# Designing a minibinder against Hahella RNA 2',3'-cyclic phosphodiesterase

Target sequence: MRCFFTLVPPASVKERLLTEIERLKALHPELSRHYRWQTREQLHITLHFFADLDPEVAQRLVKDIRESLRHFPSFSIAFEAITPFPSAQRAGYLTAQIAANDRLLSLHECIRSRIASAGESVDKRNFRPHLTLARGRSRRQRLDMRADLTAPLHFDVTAVELYQSTQGESGSIYRSLATMDLSTRSEGCELQ

Starting binder: QTEILFNINGKPYLFISDGEEDDDEEIDKIFKFLAEALGLDEEDEDDEEGFDKIYAYYMGYYQ

Here is the predicted structure of the unmutated complex.
């Protein structure tokens, strides 16, 4: 199955991101010609993606990750500027950047190690966390822009989701297959 | 020097660059490499699935 481990913003964070989208549409009406804007249901931060994962392997991964994350404290991430991704020259996505955060990197690595232990191949490339606001209509789209958020926006990370991805009439449709909760109050992220 | 191993449809593809440090130039080279490896035409504006594949491989989402 096509699926991915992801962070899903709570409703209040999604509402703020949708408000930022509407502001960008008003200030830069030309963007809508070159980009398709994400819906509320499409707002997420991908951690690890599988083009085709065996459902039985996925079930074992969820169980293993859920146990591992019981000792991983909840944490907060901050959104930064809205910029093209991966670059102005290859502006395939318009994304909200995420401020550097060691807990987020540790969470990503924790899940990567569980995937590797299950015998699945895992990419060791640098993790570049982002939340996609819009998808370019062209692979060769260029966009030299940076837009600051109107106010600080924080995302309290309390769970990881496993989402299934399917294609619908207006883009990807996501369904939650599992939720893996982080700890609310334990130590376990401190160096010993 | 940058080395990235992509596993595409069960076949290994190795990207190597000389470490010239313009990030935008390196990203552009990686995208051209992936498009060729996937058999995709970068000028096909209607190929949204090909578009998503290149970015997914670049992001390390496939293995």
């Amino acid at each position: 199955m096509r699926c991915f481990f992801t962070l899903v913003p709570p409703a209040s964070v999604k509402e703020r991101l949708l408000t930022e989208i509407e502001r960008l549409k008003a200030l830069h009406p030309e963007l809508s010609r070159h980009y398709r804007w994400q819906t509320r249901e499409q707002l997420h931060i991908t951690l690890h993606f599988f083009a085709d994962l065996d459902p039985e392997v996925a079930q074992r991964l969820v169980k293993d990750i859920r146990e591992s994350l019981r000792h991983f404290p909840s944490f907060s991430i901050a959104f930064e500027a809205i910029t093209p991704f991966p670059s102005a020259q290859r502006a395939g996505y318009l994304t909200a950047q995420i401020a550097a955060n060691d807990r987020l990197l540790s969470l990503h690595e924790c899940i990567r190690s569980r995937i590797a232990s299950a015998g699945e191949s895992v990419d060791k490339r640098n993790f570049r966390p982002h939340l996609t606001l819009a998808r370019g209509r062209s692979r060769r789209q260029r966009l030299d822009m940076r837009a600051d958020l109107t106010a600080p926006l924080h995302f309290d990370v309390t769970a990881v989701e496993l989402y299934q991805s399917t294609q619908g009439e207006s883009g990807s449709i996501y369904r939650s297959l599992a939720t893996m909760d982080l700890s609310t109050r334990s130590e376990g992220c401190e160096l010993q | 020097q940058t080395e990235i191993l992509f596993n595409i449809n069960g076949k290994p593809y190795l990207f190597i660059s000389d470490g010239e440090e313009d990030d935008d130039e390196e990203i552009d080279k990686i995208f051209k490499f992936l498009a060729e490896a996937l058999g995709l035409d970068e000028e096909d504006e209607d190929d949204e699935e090909g578009f998503d594949k290149i970015y997914a491989y670049y992001m390390g989402y496939y293995q």

Every structure and binding outcome here is a computed prediction; nothing has been measured.

## Design 1

Problem: What consequence does L40Y/G60F have for the starting binder's predicted binding?

Solution: Predicted binding becomes weaker. The binder's loop residues Leu40 and Gly60 originally only graze the target, at Arg139 and at Asp123 and Arg125 respectively. The variant has no reliable pose, perhaps because these loops cannot accommodate aromatic rings. The starting binder remains the working design.

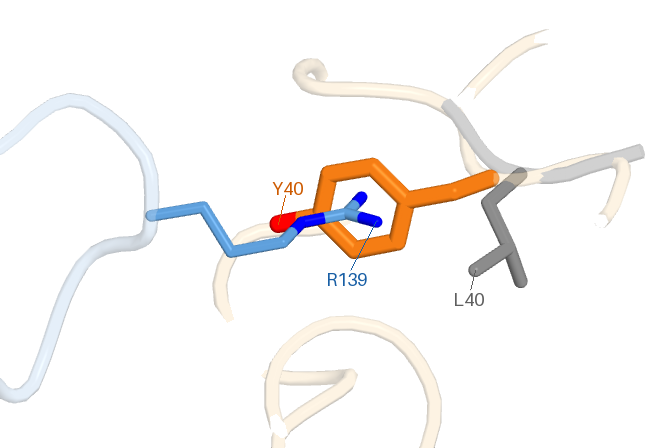
L40Y near target Arg139, superposed on the earlier pose, with the old side chain gray, the new one orange and target residues blue. Here and below, any dashes link polar atoms that lie close in one sampled model; a bond that most other predictions lack is treated as absent in the text.

## Design 2

Problem: In what direction, if any, would I27L/E42I move predicted binding?

Solution: Downward, in the model. In the working design, Ile27 of the first helix rests on target Pro86, and loop residue Glu42 forms salt bridges with target Arg90 and Arg140. Isoleucine cannot pair with these charges, which may explain the uncertain pose, although leucine's different branching could also matter.

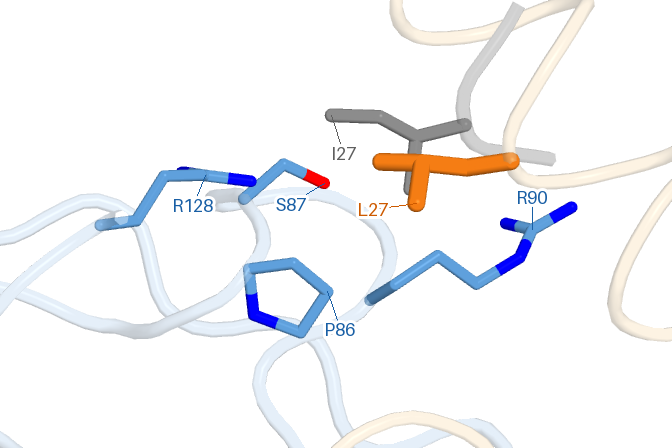
I27L with target Pro86, Ser87, Arg90 and Arg128.

## Design 3

Problem: Does D24T/Y62F sacrifice predicted binding strength?

Solution: Yes, predicted strength is sacrificed. The binder's Asp24 lies at the fringe of target Ser87 and Gln89, while its Tyr62 leans on target Ala51. Removing a charge and a hydroxyl leaves no dependable pose, a result these modest contacts do not explain.

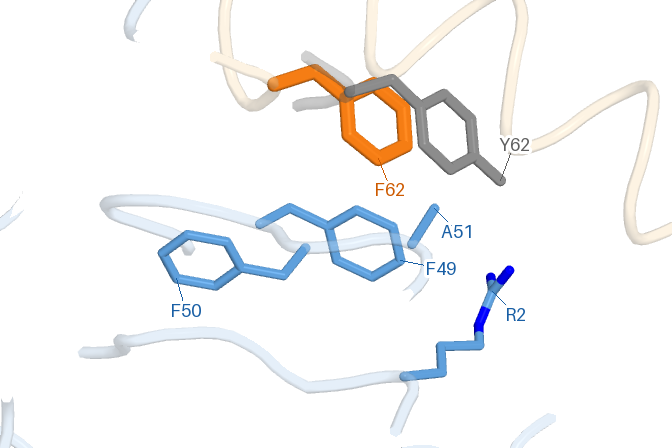
Y62F with target Arg2, Phe49, Phe50 and Ala51.

## Design 4

Problem: Determine whether the I4V/F6A variant retains, exceeds, or falls short of the working design's predicted binding.

Solution: It is predicted to fall short. Ile4 and Phe6, on the binder's first strand, both lie against target Arg125. Smaller side chains offer less surface to that arginine and may loosen the binder's own fold; the model cannot place the variant with confidence.

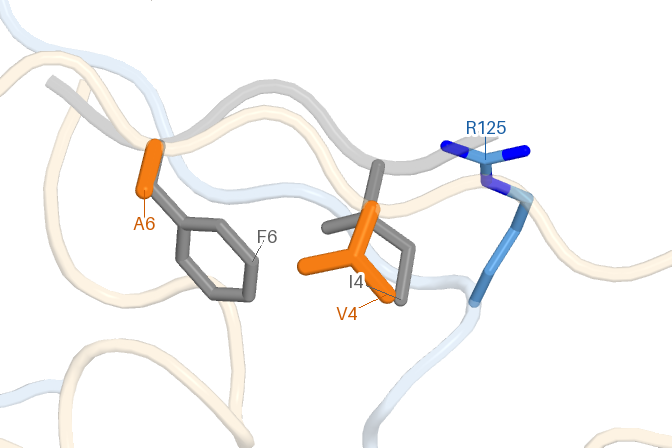
I4V/F6A beside target Arg125.

## Design 5

Problem: What consequence does K32V/Y58K have for predicted binding?

Solution: Modelled binding becomes weaker. The binder's Lys32 only brushes target Arg90, but Tyr58, in the second helix, covers target Pro86 and hydrogen-bonds to Arg128 and, through its backbone, Arg125. Lysine removes the ring and brings positive charge toward arginines, a plausible reason why no clear pose emerges.

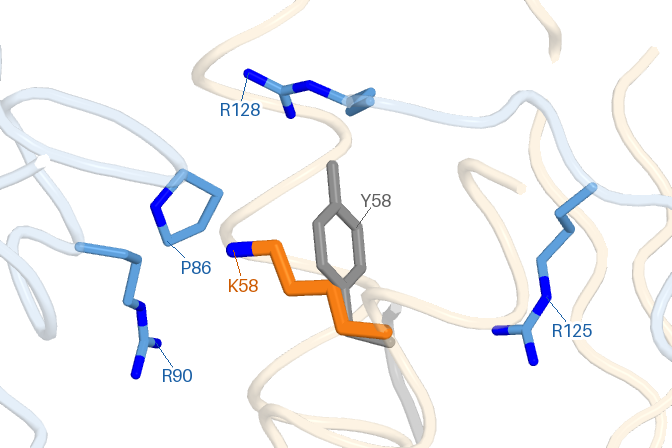
Y58K superposed on the earlier pose, with target Pro86, Arg90, Arg125 and Arg128.

## Design 6

Problem: In what direction, if any, would D41M/Y58L move predicted binding?

Solution: The prediction moves downward. The binder's Asp41 has a backbone hydrogen bond to target Arg139, which methionine could in principle keep, but the variant's pose is unresolved. Leucine at 58 is uncharged, so losing tyrosine's ring and hydroxyl may matter more than gaining a charge, though neither replacement there is tested alone.

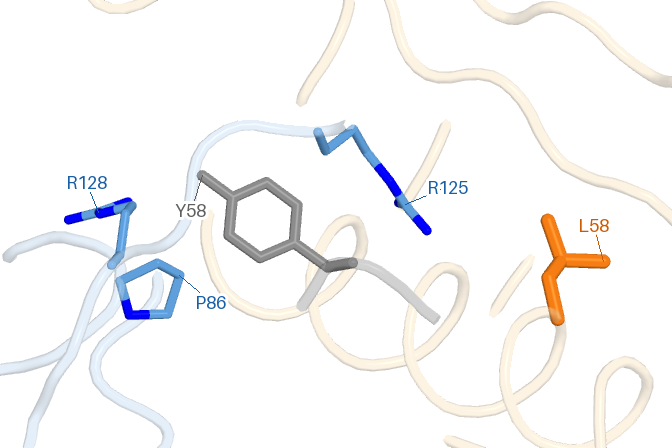
Y58L superposed on the earlier pose, with target Pro86, Arg125 and Arg128.

## Design 7

Problem: Does E21K/A56D sacrifice predicted binding strength?

Solution: No, predicted strength improves. Neither original residue has a steady target contact. Now Lys21, in a binder loop, touches and hydrogen-bonds to target Asn126, while Asp56, in the second helix, forms a salt bridge with target Arg2. The binder's Tyr55 also gains a hydrogen bond to the target's Arg139 backbone.

The new polar contacts apparently outweigh losses elsewhere, including the bond from binder Tyr58 to target Arg128. Both replacements enter the working design.

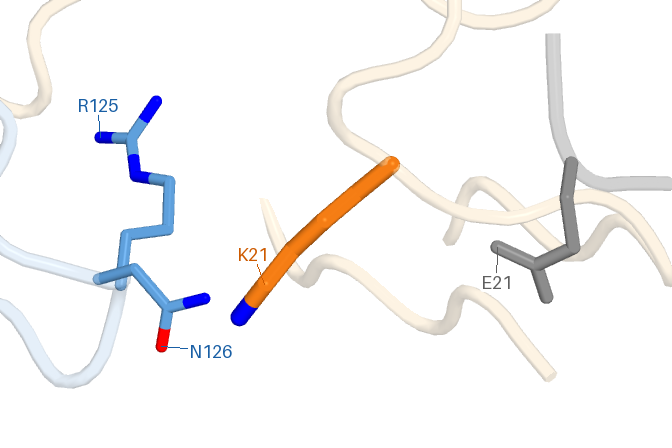
E21K with target Arg125 and Asn126, the old binder superposed on the new pose.

## Design 8

Problem: Determine whether the D28E/L40V/F51I variant retains, exceeds, or falls short of the working design's predicted binding.

Solution: It exceeds it in the prediction. The longer Glu28, in the binder's first helix, keeps the salt bridge to target Arg90 and adds packing against Gln89 and Arg90. Val40 gives up a marginal contact with target Arg139. In the second helix, Phe51 spans target Gly92, Arg135, Gly136, Ser138 and Arg139, whereas Ile51 sits against Arg139 and Arg140.

The pose shifts: binder Asp22 pairs with target Arg128, and binder Glu42 and Asp44 make backbone hydrogen bonds to target Arg140. The smaller residue at 51 may permit this reseating, but credit cannot be divided. All three replacements are carried forward.

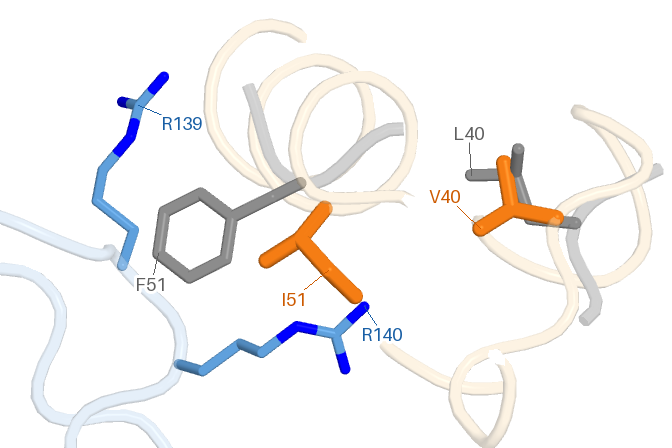
F51I/L40V with target Arg139 and Arg140, the old binder superposed on the new pose.

## Design 9

Problem: What consequence does L5F/D22N/D47N have for predicted binding?

Solution: Essentially none; predicted binding is about the same. On the binder, Phe5 loses leucine's faint contact with target Asp123, Asn22 still touches target Arg128 without the salt bridge, and Asn47 preserves the backbone hydrogen bond to target Arg140. Both charges appear dispensable in this combination. The working design is unchanged.

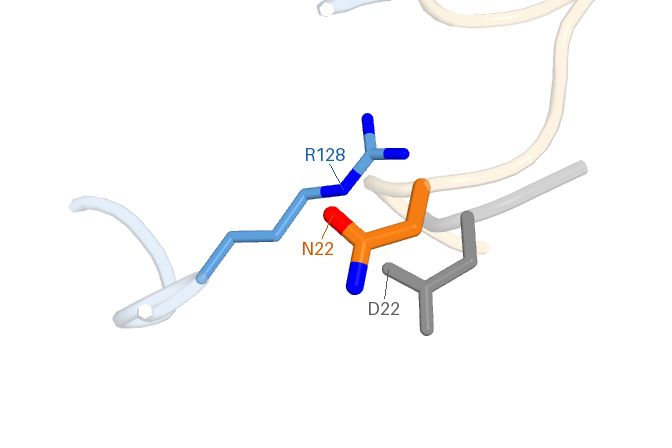
D22N beside target Arg128.

## Design 10

Problem: In what direction, if any, would F6S/E28F/Y58W move predicted binding?

Solution: Sharply downward, by prediction. The binder's Phe6 now only skims target Arg125, but Glu28 pairs with target Arg90 and Tyr58 again hydrogen-bonds to target Arg128. Phenylalanine cannot form a salt bridge, and tryptophan lacks the hydroxyl. Either loss, or serine disturbing the strand, could explain the absence of a trustworthy pose.

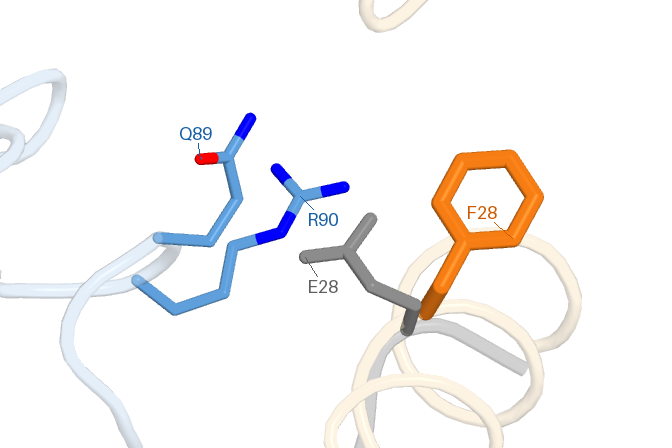
E28F superposed on the earlier pose, with target Gln89 and Arg90.

## Design 11

Problem: Does E26V/E43S sacrifice predicted binding strength?

Solution: No, modelled strength improves. Neither position 26 in the binder's first helix nor loop position 43 holds a steady target contact before or after, and binder Asp22 even loses its salt bridge to target Arg128. The contacts do not explain the gain; less repulsion within this very acidic binder is one possibility. Both replacements join the working design.

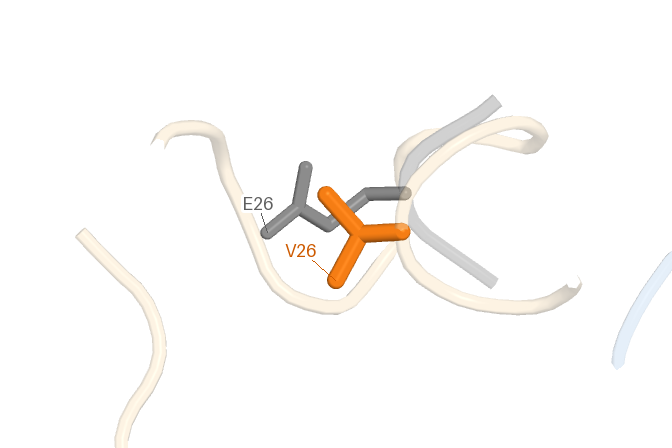
E26V, with no target residue close enough to be drawn.

## Design 12

Problem: Determine whether the D22E/D52E variant retains, exceeds, or falls short of the working design's predicted binding.

Solution: Its predicted binding falls short. The binder's Glu22 restores a salt bridge to target Arg128. However, Asp52 in the second helix pairs with both target Arg135 and Arg139, while Glu52 hardly reaches Arg139. Since the charge is the same, this site probably needs aspartate's shorter length.

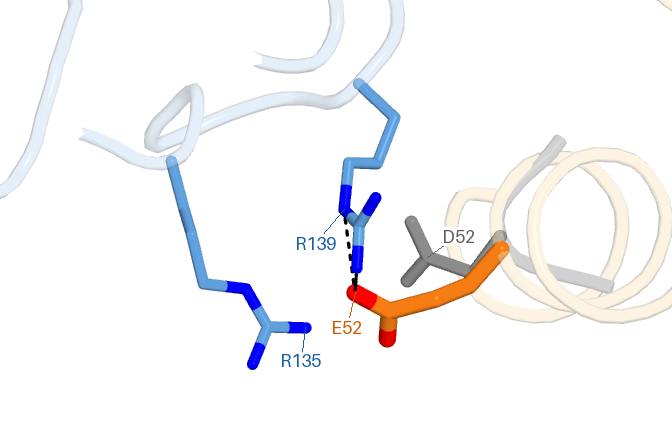
D52E with target Arg135 and Arg139.

## Design 13

Problem: What consequence does K21D/M59E have for predicted binding?

Solution: Predicted binding becomes much weaker. In the working design, Lys21 lies along target Arg128, and Met59 nestles against target Phe85, Tyr93 and His130. The variant finds no convincing pose. Burying a carboxylate among these rings is probably costly, although the shorter, acidic residue at 21 may contribute.

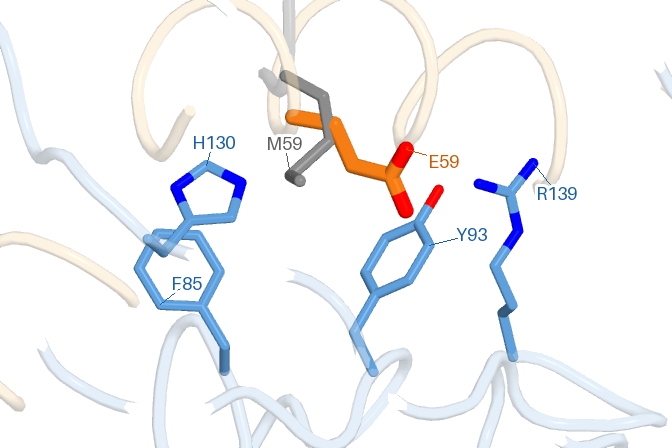
M59E superposed on the earlier pose, with target Phe85, Tyr93, His130 and Arg139.

## Design 14

Problem: In what direction, if any, would K21Y/D56H move predicted binding?

Solution: The model moves it downward. The binder's Tyr21 broadens contact from target Arg128 to Arg125 and Asn126 as well. But Asp56, by now paired with target Arg139, becomes a histidine that only grazes Arg135 and Arg139, and binder Asp52 and Tyr55 lose hydrogen bonds to Arg139. Extra packing apparently cannot repay the disrupted polar network.

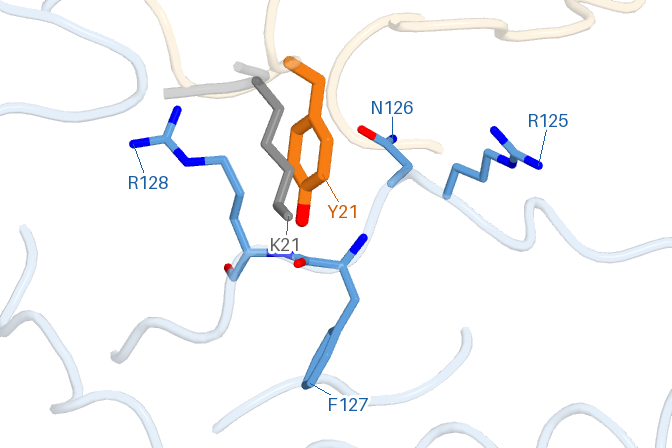
K21Y with target Arg125, Asn126, Phe127 and Arg128.

## Design 15

Problem: Does E45K/D47E sacrifice predicted binding strength?

Solution: Yes, a great deal of predicted strength is lost. Binder loop position 45 stays marginal to target Arg140, while Glu47 loses aspartate's backbone hydrogen bond to it. The pose shifts, breaking the salt bridge from binder Asp56 to target Arg139. Lysine may be repelled here, or the loop may need a short residue at 47, where asparagine is tolerated.

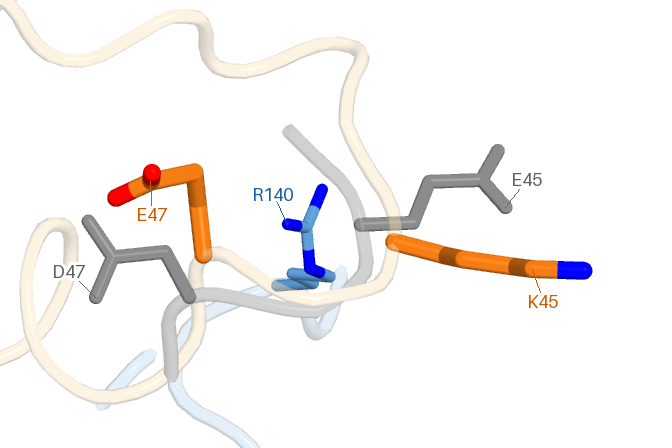
D47E/E45K beside target Arg140.

## Design 16

Problem: Determine whether the D24S/Y57F variant retains, exceeds, or falls short of the working design's predicted binding.

Solution: It is expected to fall short. The binder's Ser24 remains peripheral, near target Ser87 and Gln89. Phe57 gains a backbone hydrogen bond to target Arg125, while binder Lys21 loses touch with target Arg128. These small changes offer no clear explanation.

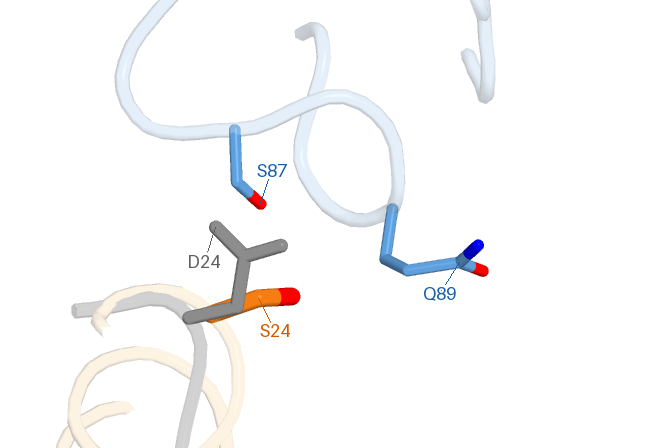
D24S with target Ser87 and Gln89.

## Design 17

Problem: What consequence does E42V/G60E have for predicted binding?

Solution: Computed binding becomes far weaker. The binder's Val42 keeps the backbone hydrogen bond to target Arg140 but loses the salt bridge to Arg90. Glu60 presses on target Phe49, which binder Tyr61 no longer contacts. Together with Designs 1 and 2, this suggests that 42 needs its charge, that 60 needs to stay small, or both.

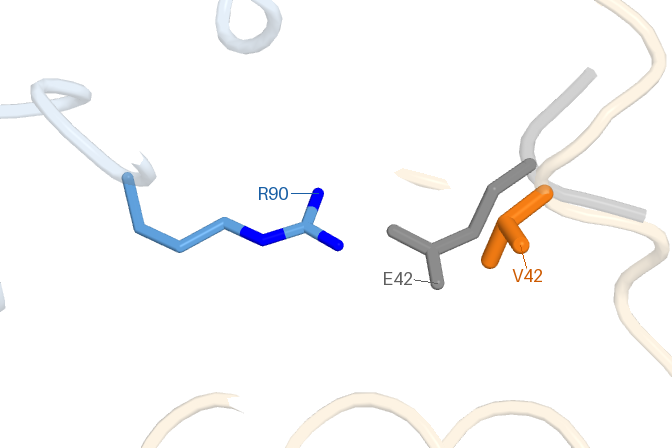
E42V beside target Arg90.

## Design 18

Problem: In what direction, if any, would E3A/F31L move predicted binding?

Solution: Steeply downward, according to the model. The binder's Glu3 has only a glancing contact with target Arg125, whereas Phe31 in the first helix covers target Pro86 and Arg90. The variant's pose is uncertain, plausibly because leucine cannot supply the same flat surface, though E3A may share responsibility.

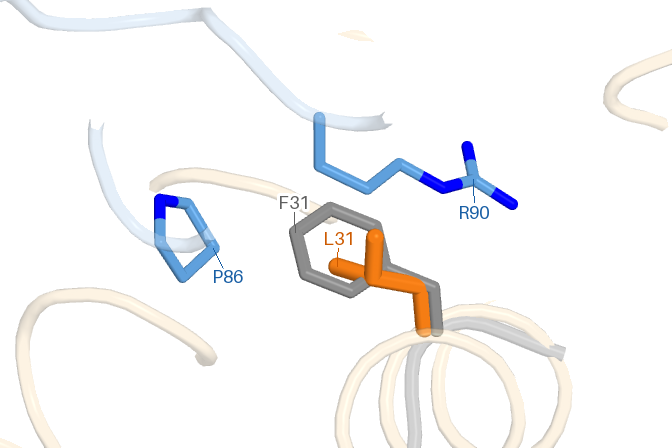
F31L superposed on the earlier pose, with target Pro86 and Arg90.

## What the predictions favor

The best overall is Design 11, carrying E21K/E26V/D28E/L40V/E43S/F51I/A56D. It has a confidently modelled interface and far better predicted binding than the starting binder.

Final binder: QTEILFNINGKPYLFISDGEKDDDEVIEKIFKFLAEALGVDESDEDDEEGIDKIYDYYMGYYQ

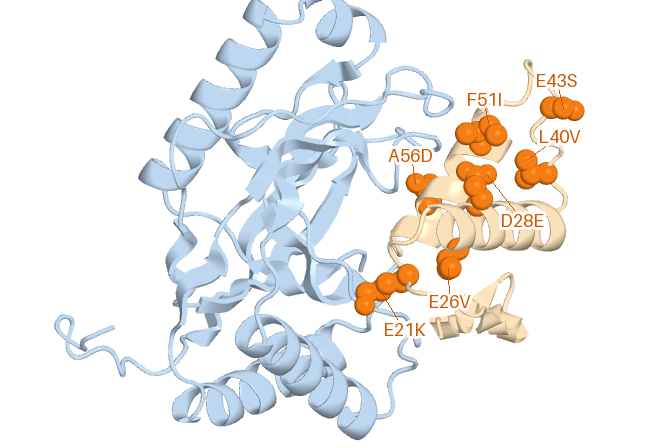
The final complex, with the target pale blue, the binder pale orange and side chains that differ from the start as orange spheres.

The predictions favor well-placed acids against the target's arginines. Binder Glu28 and Glu42 pair with Arg90, Glu48 with Arg140, Asp52 with Arg135 and Arg139, and Asp56 with Arg139. The binder's loop at 42, 44 and 47 adds backbone hydrogen bonds to Arg140.

They also favor hydrophobic and aromatic side chains on the neighboring surface. Binder Ile27, Phe31 and Tyr58 surround target Pro86, Met59 meets Phe85, Tyr93 and His130, and Ile51 lies on Arg139 and Arg140. Binder Tyr55 both packs against the target and hydrogen-bonds to its backbone at Arg90, Gly92 and Arg139.

Because replacements always come in groups, preferences at single positions remain inferences. The predictions argue against lengthening Asp47 or Asp52, removing the acids at 28, 42 or 56, replacing Phe31 or Tyr58, charging position 59 and enlarging Gly60. Negative charge appears most useful where it meets an arginine at the right distance, and acids without a steady partner, as at 26 and 43, can be expendable.